A lysine just after a methionine, at the tip of a tight turn, is where the biotin carboxyl carrier protein of acetyl-CoA carboxylase holds its biotin. Our target is a Clostridium version of this protein, possibly just one domain of it, and our binder is a 73-residue miniprotein modeled alongside that turn. All structures and binding effects described here are computed, and none has been tested in an experiment.

The target sequence: MLKLEDIKEIIKMVDESSLKSFKLEQDGAKIVISKEENNVYRKKINTDLKEENEESVASKTDEANLKDTDNENYEIKSPMVGNFYLSGKPQEEPFVKVGQKVNENTVVCVIETMKIYNEIEAGVQGEILELLASDGEFVEYGQPLFKVKKN

The starting binder: SEIRIRLKKGKIIVRSEDNVKIEFESDEEDIEFLREAIEFIERILKKAKKLSEETKEILREMLEFLKEVLENQ

Modelled complex:
């Protein structure tokens, strides 16, 4: 269980770092240290405006974008060596299937190394065209896992 | 116990089945974030005297994971 001295030290370390937030939860105790106020609001506005502008421009040039989109397949690649799994646990449904639409934050698979399960997000917005790795397969760094048609 | 990691640009979220949860977020991204997170974890492991052994083990696993990711950049 954390003591006041350790909490003070952690606060000091967060303050001295470039981290904007740190969270630790253990033994029913929870520490949340945040250095950022109102920055999330400003970032959200800028991101939303950019995404809307990008999406609106894409909509205006649908016919041109369709040609570019159809010609550019994206591959989601493994960021590490490990065992590839399509679901979070045995007997659960796969995270995604062929034909499913995904966004940047959609979890598509897990890469297991030893006792660590790294949940891999799509990182792009689009549609799953093909599974390039099999459930339970050992994969290497950079190995293609999914083919995606980008939006 | 199983450890689940989600690494994003400037953020890492780690959960264990034993109800330990650790989350880091920074304005830095990619390589700079990895270096920041590694340095911060090393400092915690050296200086926080009363962390549970379970939390220390998770931090060590996070440290090795982040170093491996950094080396493959």
């Amino acid at each position: 269980m954390l003591k006041l001295e350790d909490i003070k030290e952690i606060i000091k370390m967060v303050d001295e770092s470039s981290l904007k937030s740190f969270k630790l939860e253990q033994d029913g105790a929870k520490i949340v240290i945040s250095k950022e106020e109102n920055n999330v609001y400003r970032k959200k506005i800028n991101t939303d405006l950019k995404e809307e502008n990008e999406e609106s421009v894409a909509s205006k040039t649908d016919e041109a974008n369709l040609k570019d989109t159809d010609n550019e397949n994206y591959e989601i690649k493994s960021p590490m060596v490990g065992n590839f799994y399509l679901s979070g646990k045995p007997q659960e449904e796969p995270f995604v299937k062929v034909g499913q639409k995904v966004n940047e934050n959609t979890v598509v698979c897990v890469i297991e190394t030893m006792k660590i399960y790294n949940e891999i997000e799509a990182g792009v917005q689009g549609e799953i065209l093909e599974l390039l790795a099999s459930d339970g397969e050992f994969v290497e760094y950079g190995q293609p896992l999914f083919k995606v048609k980008k939006n | 116990s199983e450890i689940r990691i989600r690494l994003k640009k400037g953020k890492i979220i780690v959960r264990s089945e034993d109800n330990v949860k650790i989350e880091f977020e920074s304005d830095e991204e990619d390589i700079e974030f990895l270096r920041e997170a590694i340095e911060f974890i090393e400092r915690i492991l050296k200086k926080a005297k009363k962390l549970s052994e379970e939390t220390k083990e998770i931090l060590r696993e996070m440290l090795e994971f982040l170093k491996e990711v950094l080396e493959n950049q």

In the starting model, the binder's first strand pairs with the target backbone from that lysine, K115, to E119. Its third strand pairs with a separate target strand, from K20 to E25. The binder's first helix lies against target M13, V14, L19 and F22, and its second reaches target M80, N118 and Y141. Each mutant is compared with the template, meaning the best design so far, which at first is the starting binder.

The first mutant is N19Q, on the binder's third strand, where the asparagine only grazes target E25 and Q26. The substitution is predicted to diminish binding sharply. No reliable complex emerges, and such faint contacts cannot explain why. Glutamine keeps the amide and adds just one carbon, so the trouble may lie in the binder's own shape.

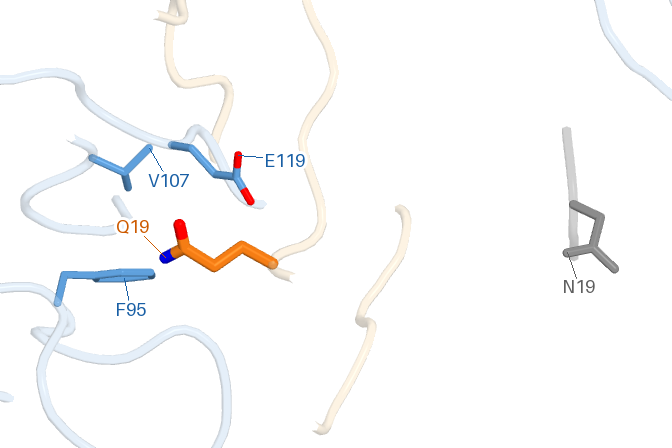
N19Q laid onto the template's pose, with the old side chain in gray, the new one in orange, and target F95, V107 and E119 in blue. Dashes in these pictures mark polar contacts in a single prediction; a bond that most other predictions lack is treated as absent in the text.

L7D puts a carboxylate on the binder's first strand, replacing a leucine that makes only glancing contact with target N118. This is predicted to be very harmful, and the binder's position becomes uncertain. A leucine so little involved with the target may be packing the binder's core, where a charge would be costly.

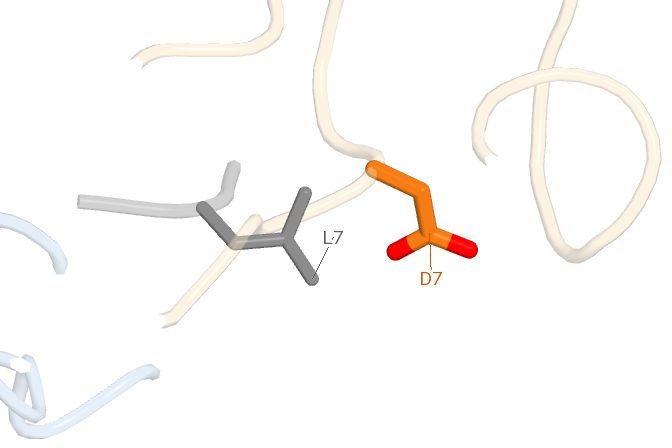
L7D laid onto the template's pose, with no target residue near enough to draw.

On the same strand, R4 hydrogen bonds to the backbone of target G88 and rests against Y117. Binding is predicted to fall steeply with R4H, which yields no dependable pose. Histidine is shorter and stiffer than arginine, and may fit poorly beside the tyrosine in this setting.

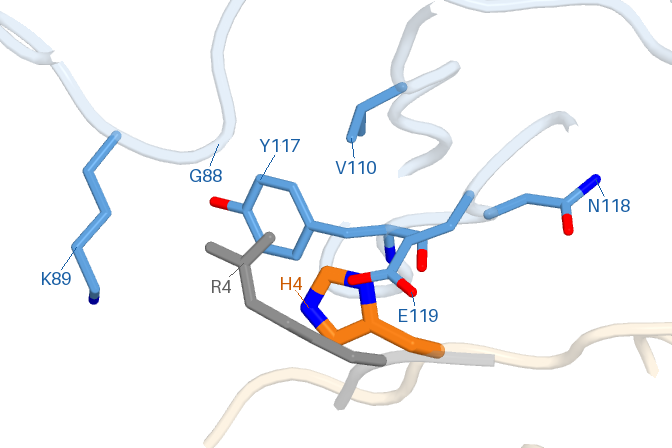
R4H laid onto the template's pose, near target G88, Y117 and E119.

N19T replaces the asparagine that brushes target E25 and Q26 with a small, branched side chain. It is predicted to diminish binding greatly, leaving the complex unresolved. Threonine is shorter than glutamine and usually comfortable in strands, so excess length is an unlikely common cause.

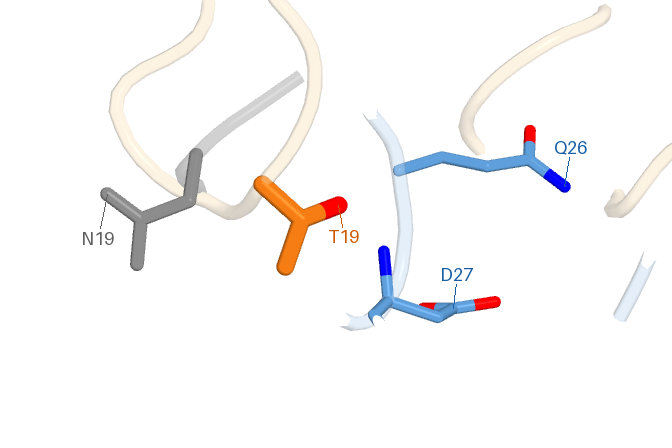
N19T laid onto the template's pose, beside target Q26 and D27.

N19S tries an unbranched hydroxyl side chain in that same light contact with target E25 and Q26. Serine, too, is predicted to be very harmful, with no trustworthy placement of the binder. Being small and polar is apparently not enough here.

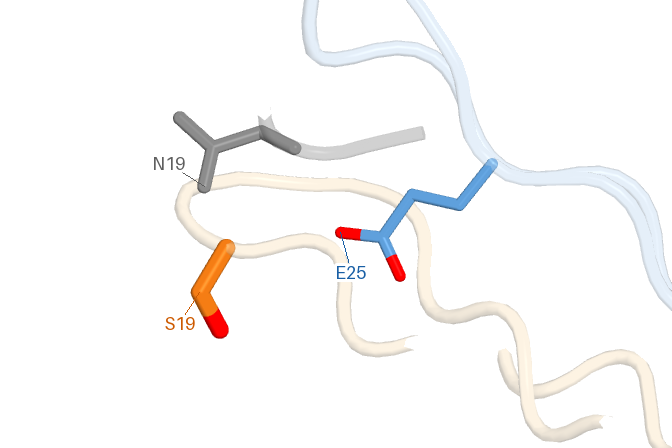
N19S laid onto the template's pose, beside target E25.

F65, on the binder's second helix, packs against target M80 and N118. The substitution F65H is predicted to cause a large loss of binding, and the model cannot settle on a complex. Histidine keeps a flat ring but is smaller and more polar, which probably makes it a poor partner for the methionine.

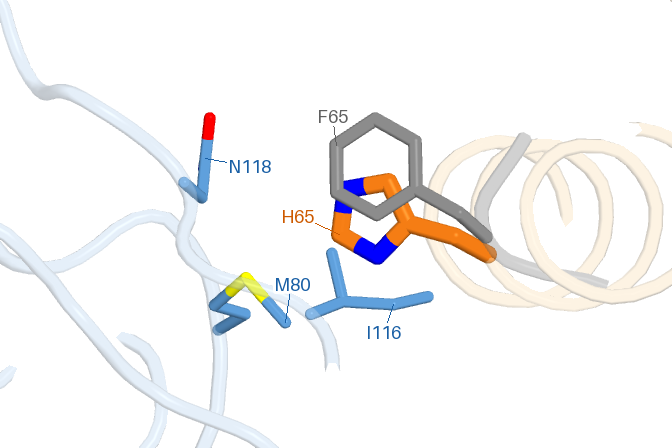
F65H laid onto the template's pose, among target M80, I116 and N118.

F24I changes a residue on the binder's third strand whose ring lies against target F22. It is predicted to boost binding. The isoleucine keeps that contact and also packs against target L19. Side chains that branch at the beta carbon favor strands, so it may steady the paired backbone while fitting the hydrophobic patch better. The F24I mutant becomes the template.

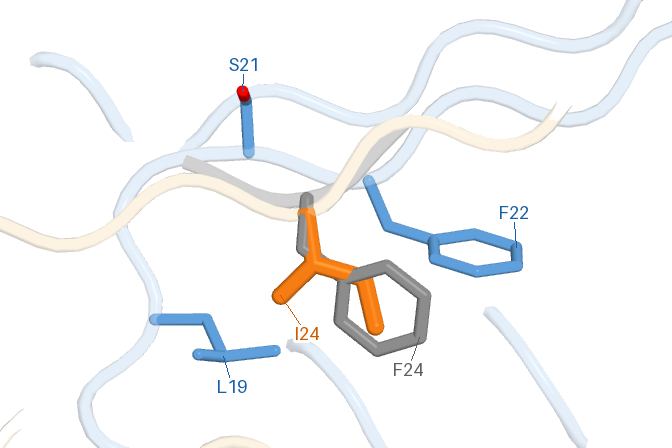
F24I with target L19, S21 and F22.

N19G removes the side chain from a residue that now skims target E25, Q26 and D27. The substitution is predicted to be harmless, with no clear gain, so the template keeps its asparagine. Glycine retains only a faint touch on target E25, while binder E36 gains a hydrogen bond to target S18 and binder E61 a salt bridge to target K115.

Asparagine and glycine both readily adopt backbone angles that glutamine, threonine and serine find harder. A need for such a bend would fit all the results at position 19, although glycine was tried on a different template.

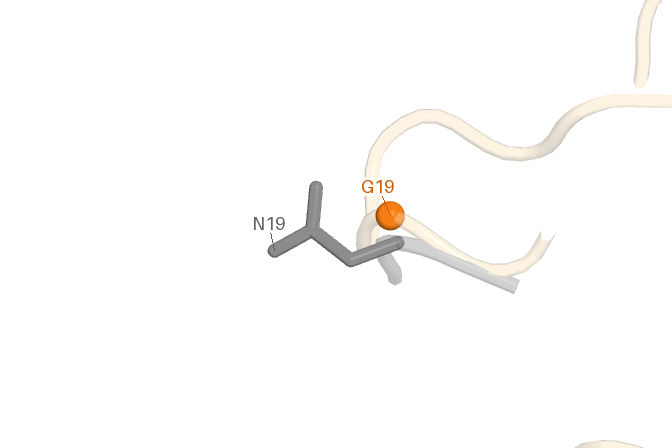
N19G, with no target residue within drawing range.

S26 sits at the far end of the binder's third strand, tucked against target L19. Lengthening it with S26Q is predicted to be severely harmful, and no convincing complex forms. There may simply be too little room for glutamine beside this target loop.

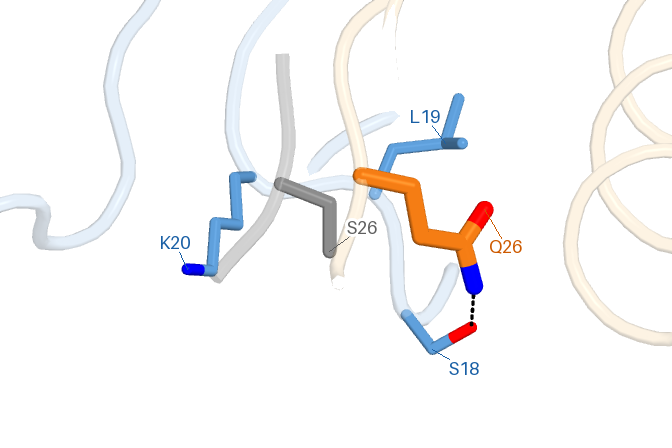
S26Q next to target S18, L19 and K20.

V20K introduces a long, charged side chain on the third strand, where valine lightly touches target L24 and E25. Predicted binding drops sharply, and the pose becomes unreliable. Those slight contacts offer little explanation. As with L7, the original residue may help hold the binder's hydrophobic interior together.

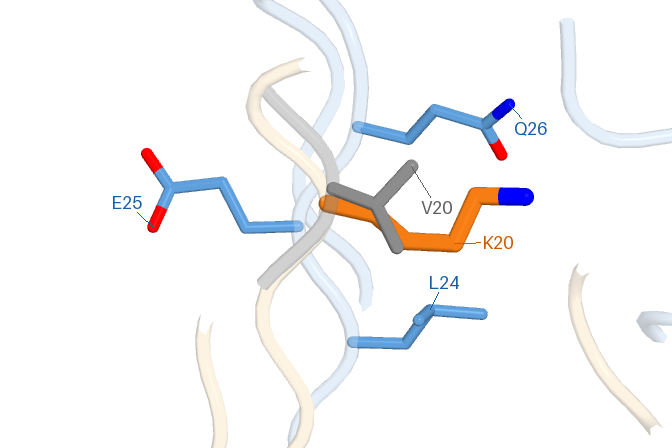
V20K near target L24, E25 and Q26.

The next mutant combines I3E, K49N and N72F. Binder I3 packs on target I116 and shares backbone hydrogen bonds with K115 and Y117. The backbone of binder K49, in the loop between the helices, bonds to target D6, while binder N72 rests on target Y141 and bonds to it through its own backbone.

Together, the substitutions are predicted to diminish binding drastically, leaving no credible pose. A glutamate against target I116 is a plausible culprit, but the effects cannot be separated.

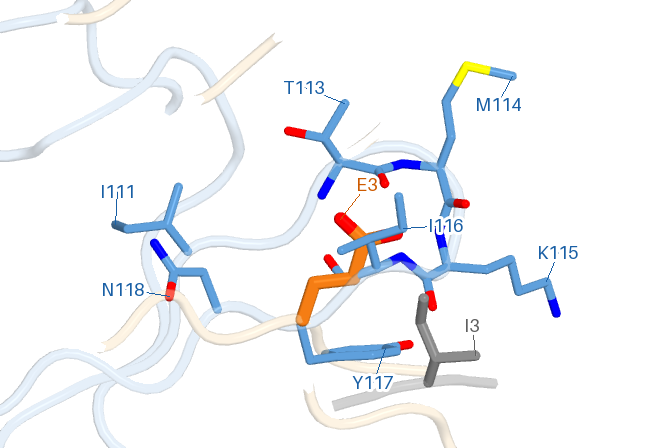
I3E from the combined mutant, laid onto the template's pose near target K115, I116 and Y117.

R6W swaps a positive charge on the first strand for a bulky aromatic ring. The arginine packs against target E119 and forms salt bridges with both E119 and E121. The mutant is predicted to bind far more weakly, and it finds no well-defined position. Tryptophan cannot make those bridges, and it likely sits badly against so acidic a surface.

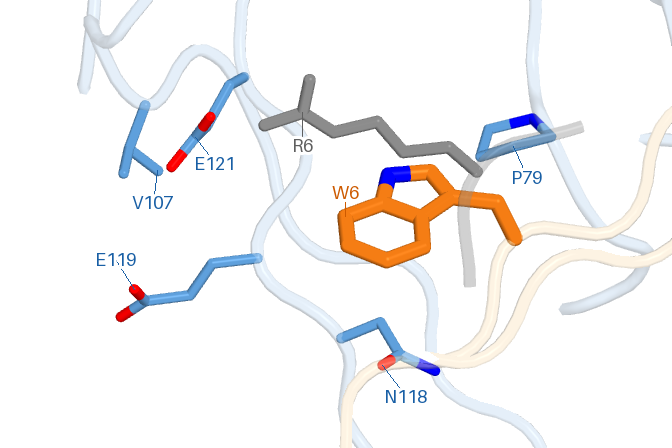
R6W facing target N118, E119 and E121.

R4N returns to the arginine that bonds to the backbone of target G88. In this template it also packs on target Y117 and E119 and forms a salt bridge with the latter. Asparagine is predicted to be very harmful, giving no reliable complex. It lacks arginine's reach and charge, though its low preference for strands could also matter.

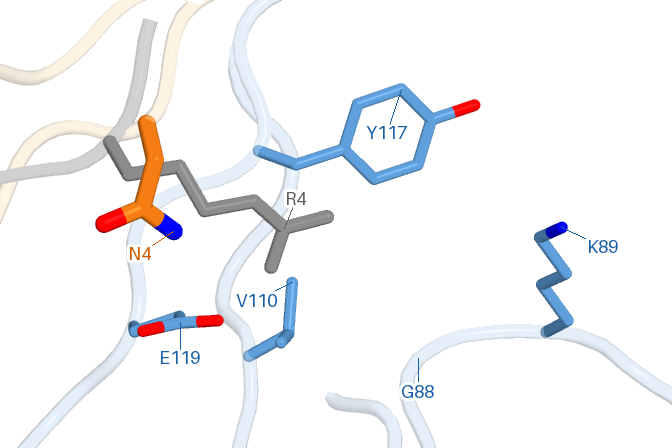
R4N with target G88, Y117 and E119.

Binder E23, in the middle of the third strand, pairs its backbone with target K23, lies along the lysine's side chain and forms a salt bridge with it. For E23I, the prediction is a steep decline in binding, with the binder's placement left in doubt. Isoleucine suits a strand but cannot balance a positive charge, which suggests that the ion pair helps keep the strands aligned.

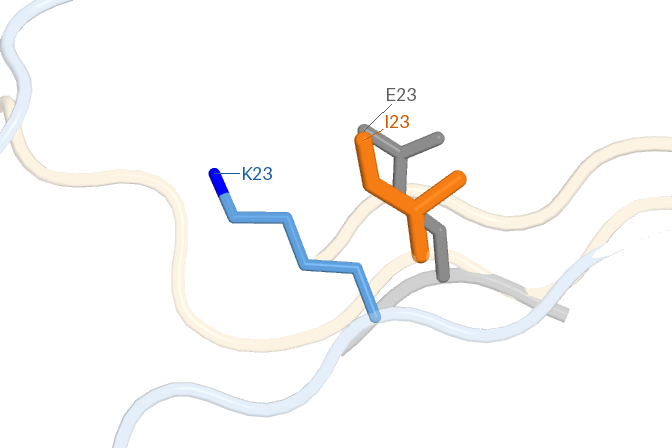
E23I opposite target K23.

I5M, A48V and K50G arrive in one mutant. Binder I5 packs on target I116 and pairs its backbone with Y117 and E119. In the loop between the binder's helices, A48 touches target D6, while K50 lies against target K3 and D6 and makes a backbone hydrogen bond to D6.

The combination is predicted to be helpful. M5 keeps the isoleucine's contacts, and V48 now reaches target I10 as well as D6. G50 gives up the lysine's packing but keeps the bond to D6 and adds a backbone bond to target Q26. Elsewhere, binder F65 loses its packing on target N118. A larger hydrophobic side chain and a more pliable loop may seat the binder better against the target helix, but no single substitution can be credited. All three enter the template.

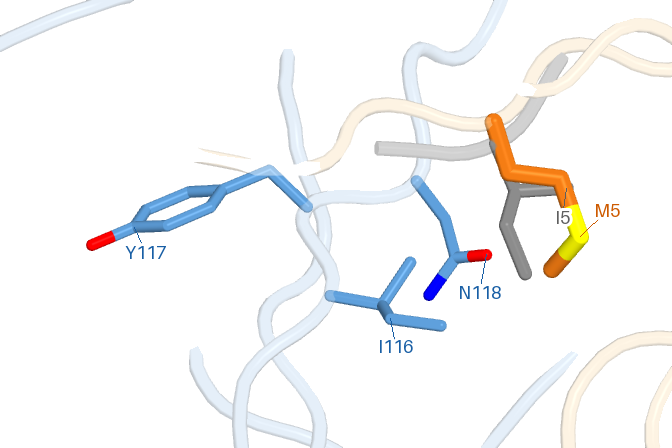
I5M from the combined mutant, beside target I116, Y117 and N118.

I24V trims one carbon from the binder isoleucine that packs on target L19 and F22. Predicted binding is essentially unchanged, and I24 stays. Valine holds the same contacts, consistent with a position that suits a compact, branched side chain. Farther away, binder F65 regains target N118, binder R6 stops packing on target E121, and binder D27 loses a salt bridge to target K20.

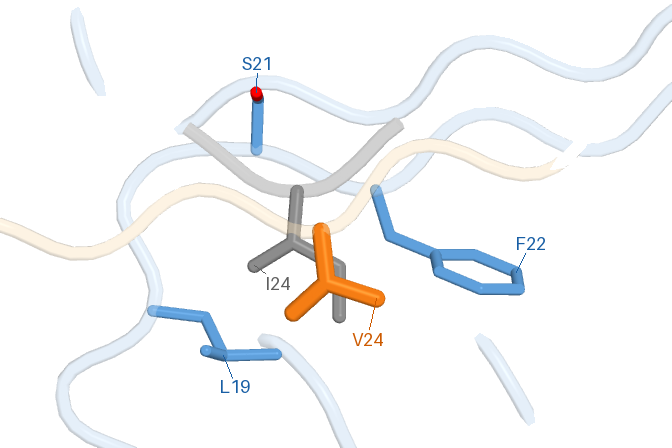
I24V against target L19, S21 and F22.

Another mutant brings together I3F, R4S and E25D. Binder I3 packs on target I116 and pairs with the backbone of Y117. Binder R4 lies against target G88, Y117 and E119, with its hydrogen bond to G88 and salt bridge to E119. Binder E25 pairs with the backbone of target K20 and S21, and also packs against K20 and forms a salt bridge with it.

The set is predicted to be harmless but no improvement, so it is not carried forward. F3 preserves the isoleucine's contacts, S4 only touches target E119, and D25 keeps just the backbone pairing. Binder D27 now packs on target K20, and binder K8 loses a hydrogen bond to target N105.

Arginine is therefore not indispensable at position 4, despite the histidine and asparagine results. Serine may fit where those side chains do not, or the accompanying substitutions and newer template may compensate. The contacts do not settle which.

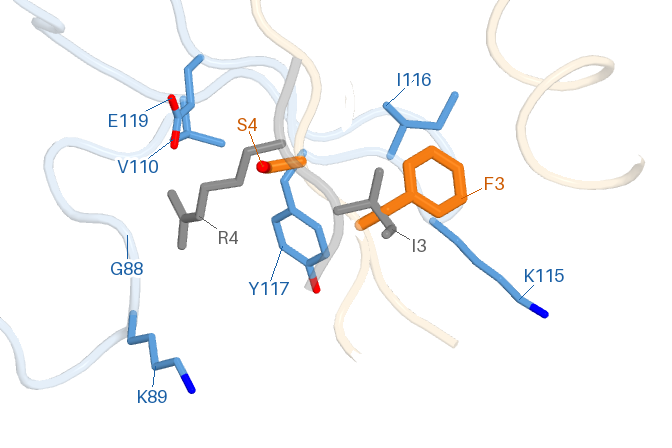
R4S and I3F from the combined mutant, near target G88, I116, Y117 and E119.

I44M alters a residue on the binder's first helix that packs against target I10 and M13. Methionine is predicted to boost binding. It keeps both contacts and extends to target F22, probably because a longer, flexible side chain can fill the space between the target's helix and strand.

The second helix's contacts shift too: binder F65 picks up target T113 and I116, and binder E64 meets target M114. Binder E61 leaves target I116, and binder K8 loses its bond to target N105. M44 joins the template.

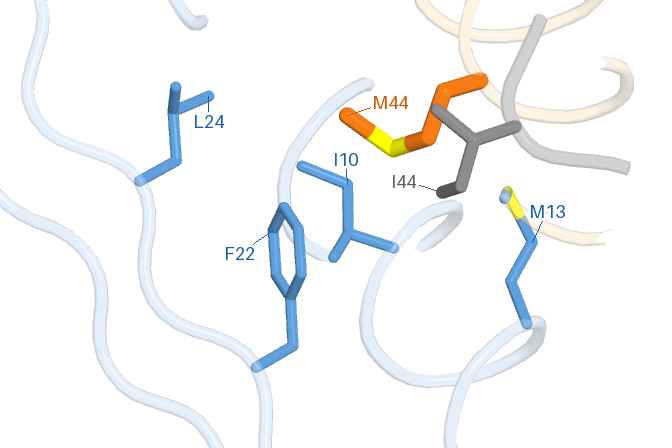
I44M among target I10, M13, F22 and L24.

K8R keeps the positive charge of a first-strand lysine that forms a salt bridge with target E121. This substitution is predicted to diminish binding, so the lysine stays. Arginine retains the bridge and adds packing on E121, but binder E61, E64 and F65 lose their packing on target K115, M114 and T113, respectively. The bulkier group may nudge the binder enough to loosen its second helix.

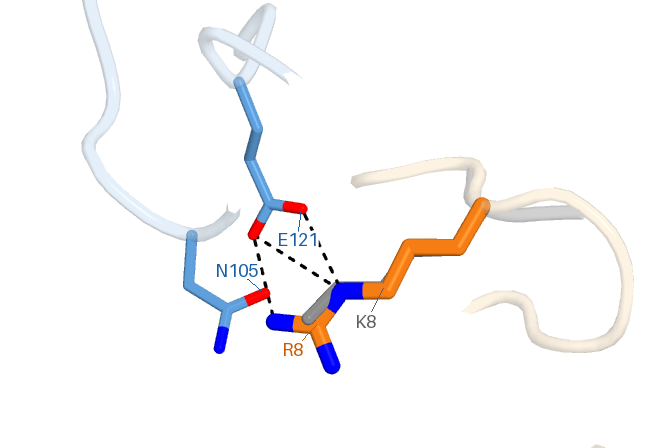
K8R beside target N105 and E121.

The best design overall carries I5M, F24I, I44M, A48V and K50G. It has a confidently modeled interface and is predicted to bind far better than the starting binder.

Its sequence: SEIRMRLKKGKIIVRSEDNVKIEIESDEEDIEFLREAIEFIERMLKKVKGLSEETKEILREMLEFLKEVLENQ

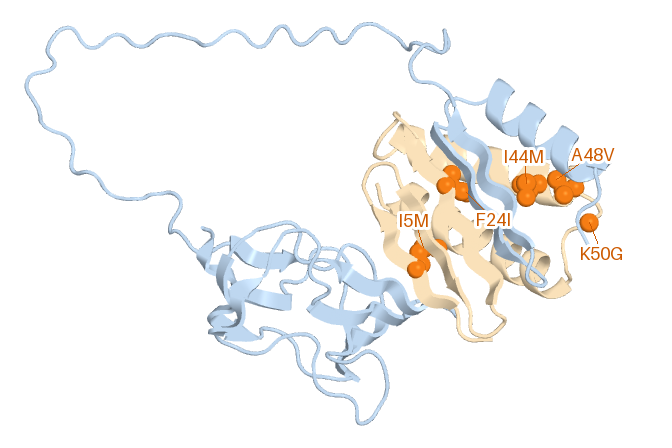
The final complex, with the target in pale blue, the binder in pale orange, and side chains that differ from the start as orange spheres.

For this target, the predictions favor a binder that pairs with two strands, at target K20 to E25 and Y117 to E119, and covers the hydrophobic surface beside each. The patch of target I10, M13, V14, L19 and F22 suits a compact isoleucine or valine at binder position 24 and a methionine at 44, alongside F40. Binder V48 and G50 are favored as part of a set with M5. Around target I116 and M80, the better models have hydrophobic side chains at binder positions 3 and 5 and phenylalanine at 65.

Charge pairing supports those patches. The predictions favor binder R6 and K8 opposite target E119 and E121, and binder E23 opposite target K23. R4 is the safer choice beside target Y117, since serine was tolerated only in combination and histidine and asparagine fared badly.

The models argue against crowding binder S26, putting histidine at 65, or trading the charges at 6 and 23 for hydrophobic side chains. They also favor leaving L7 and V20 uncharged and keeping asparagine or glycine at 19. Those positions make little contact with the target, but they may give the binder the shape its interface depends on.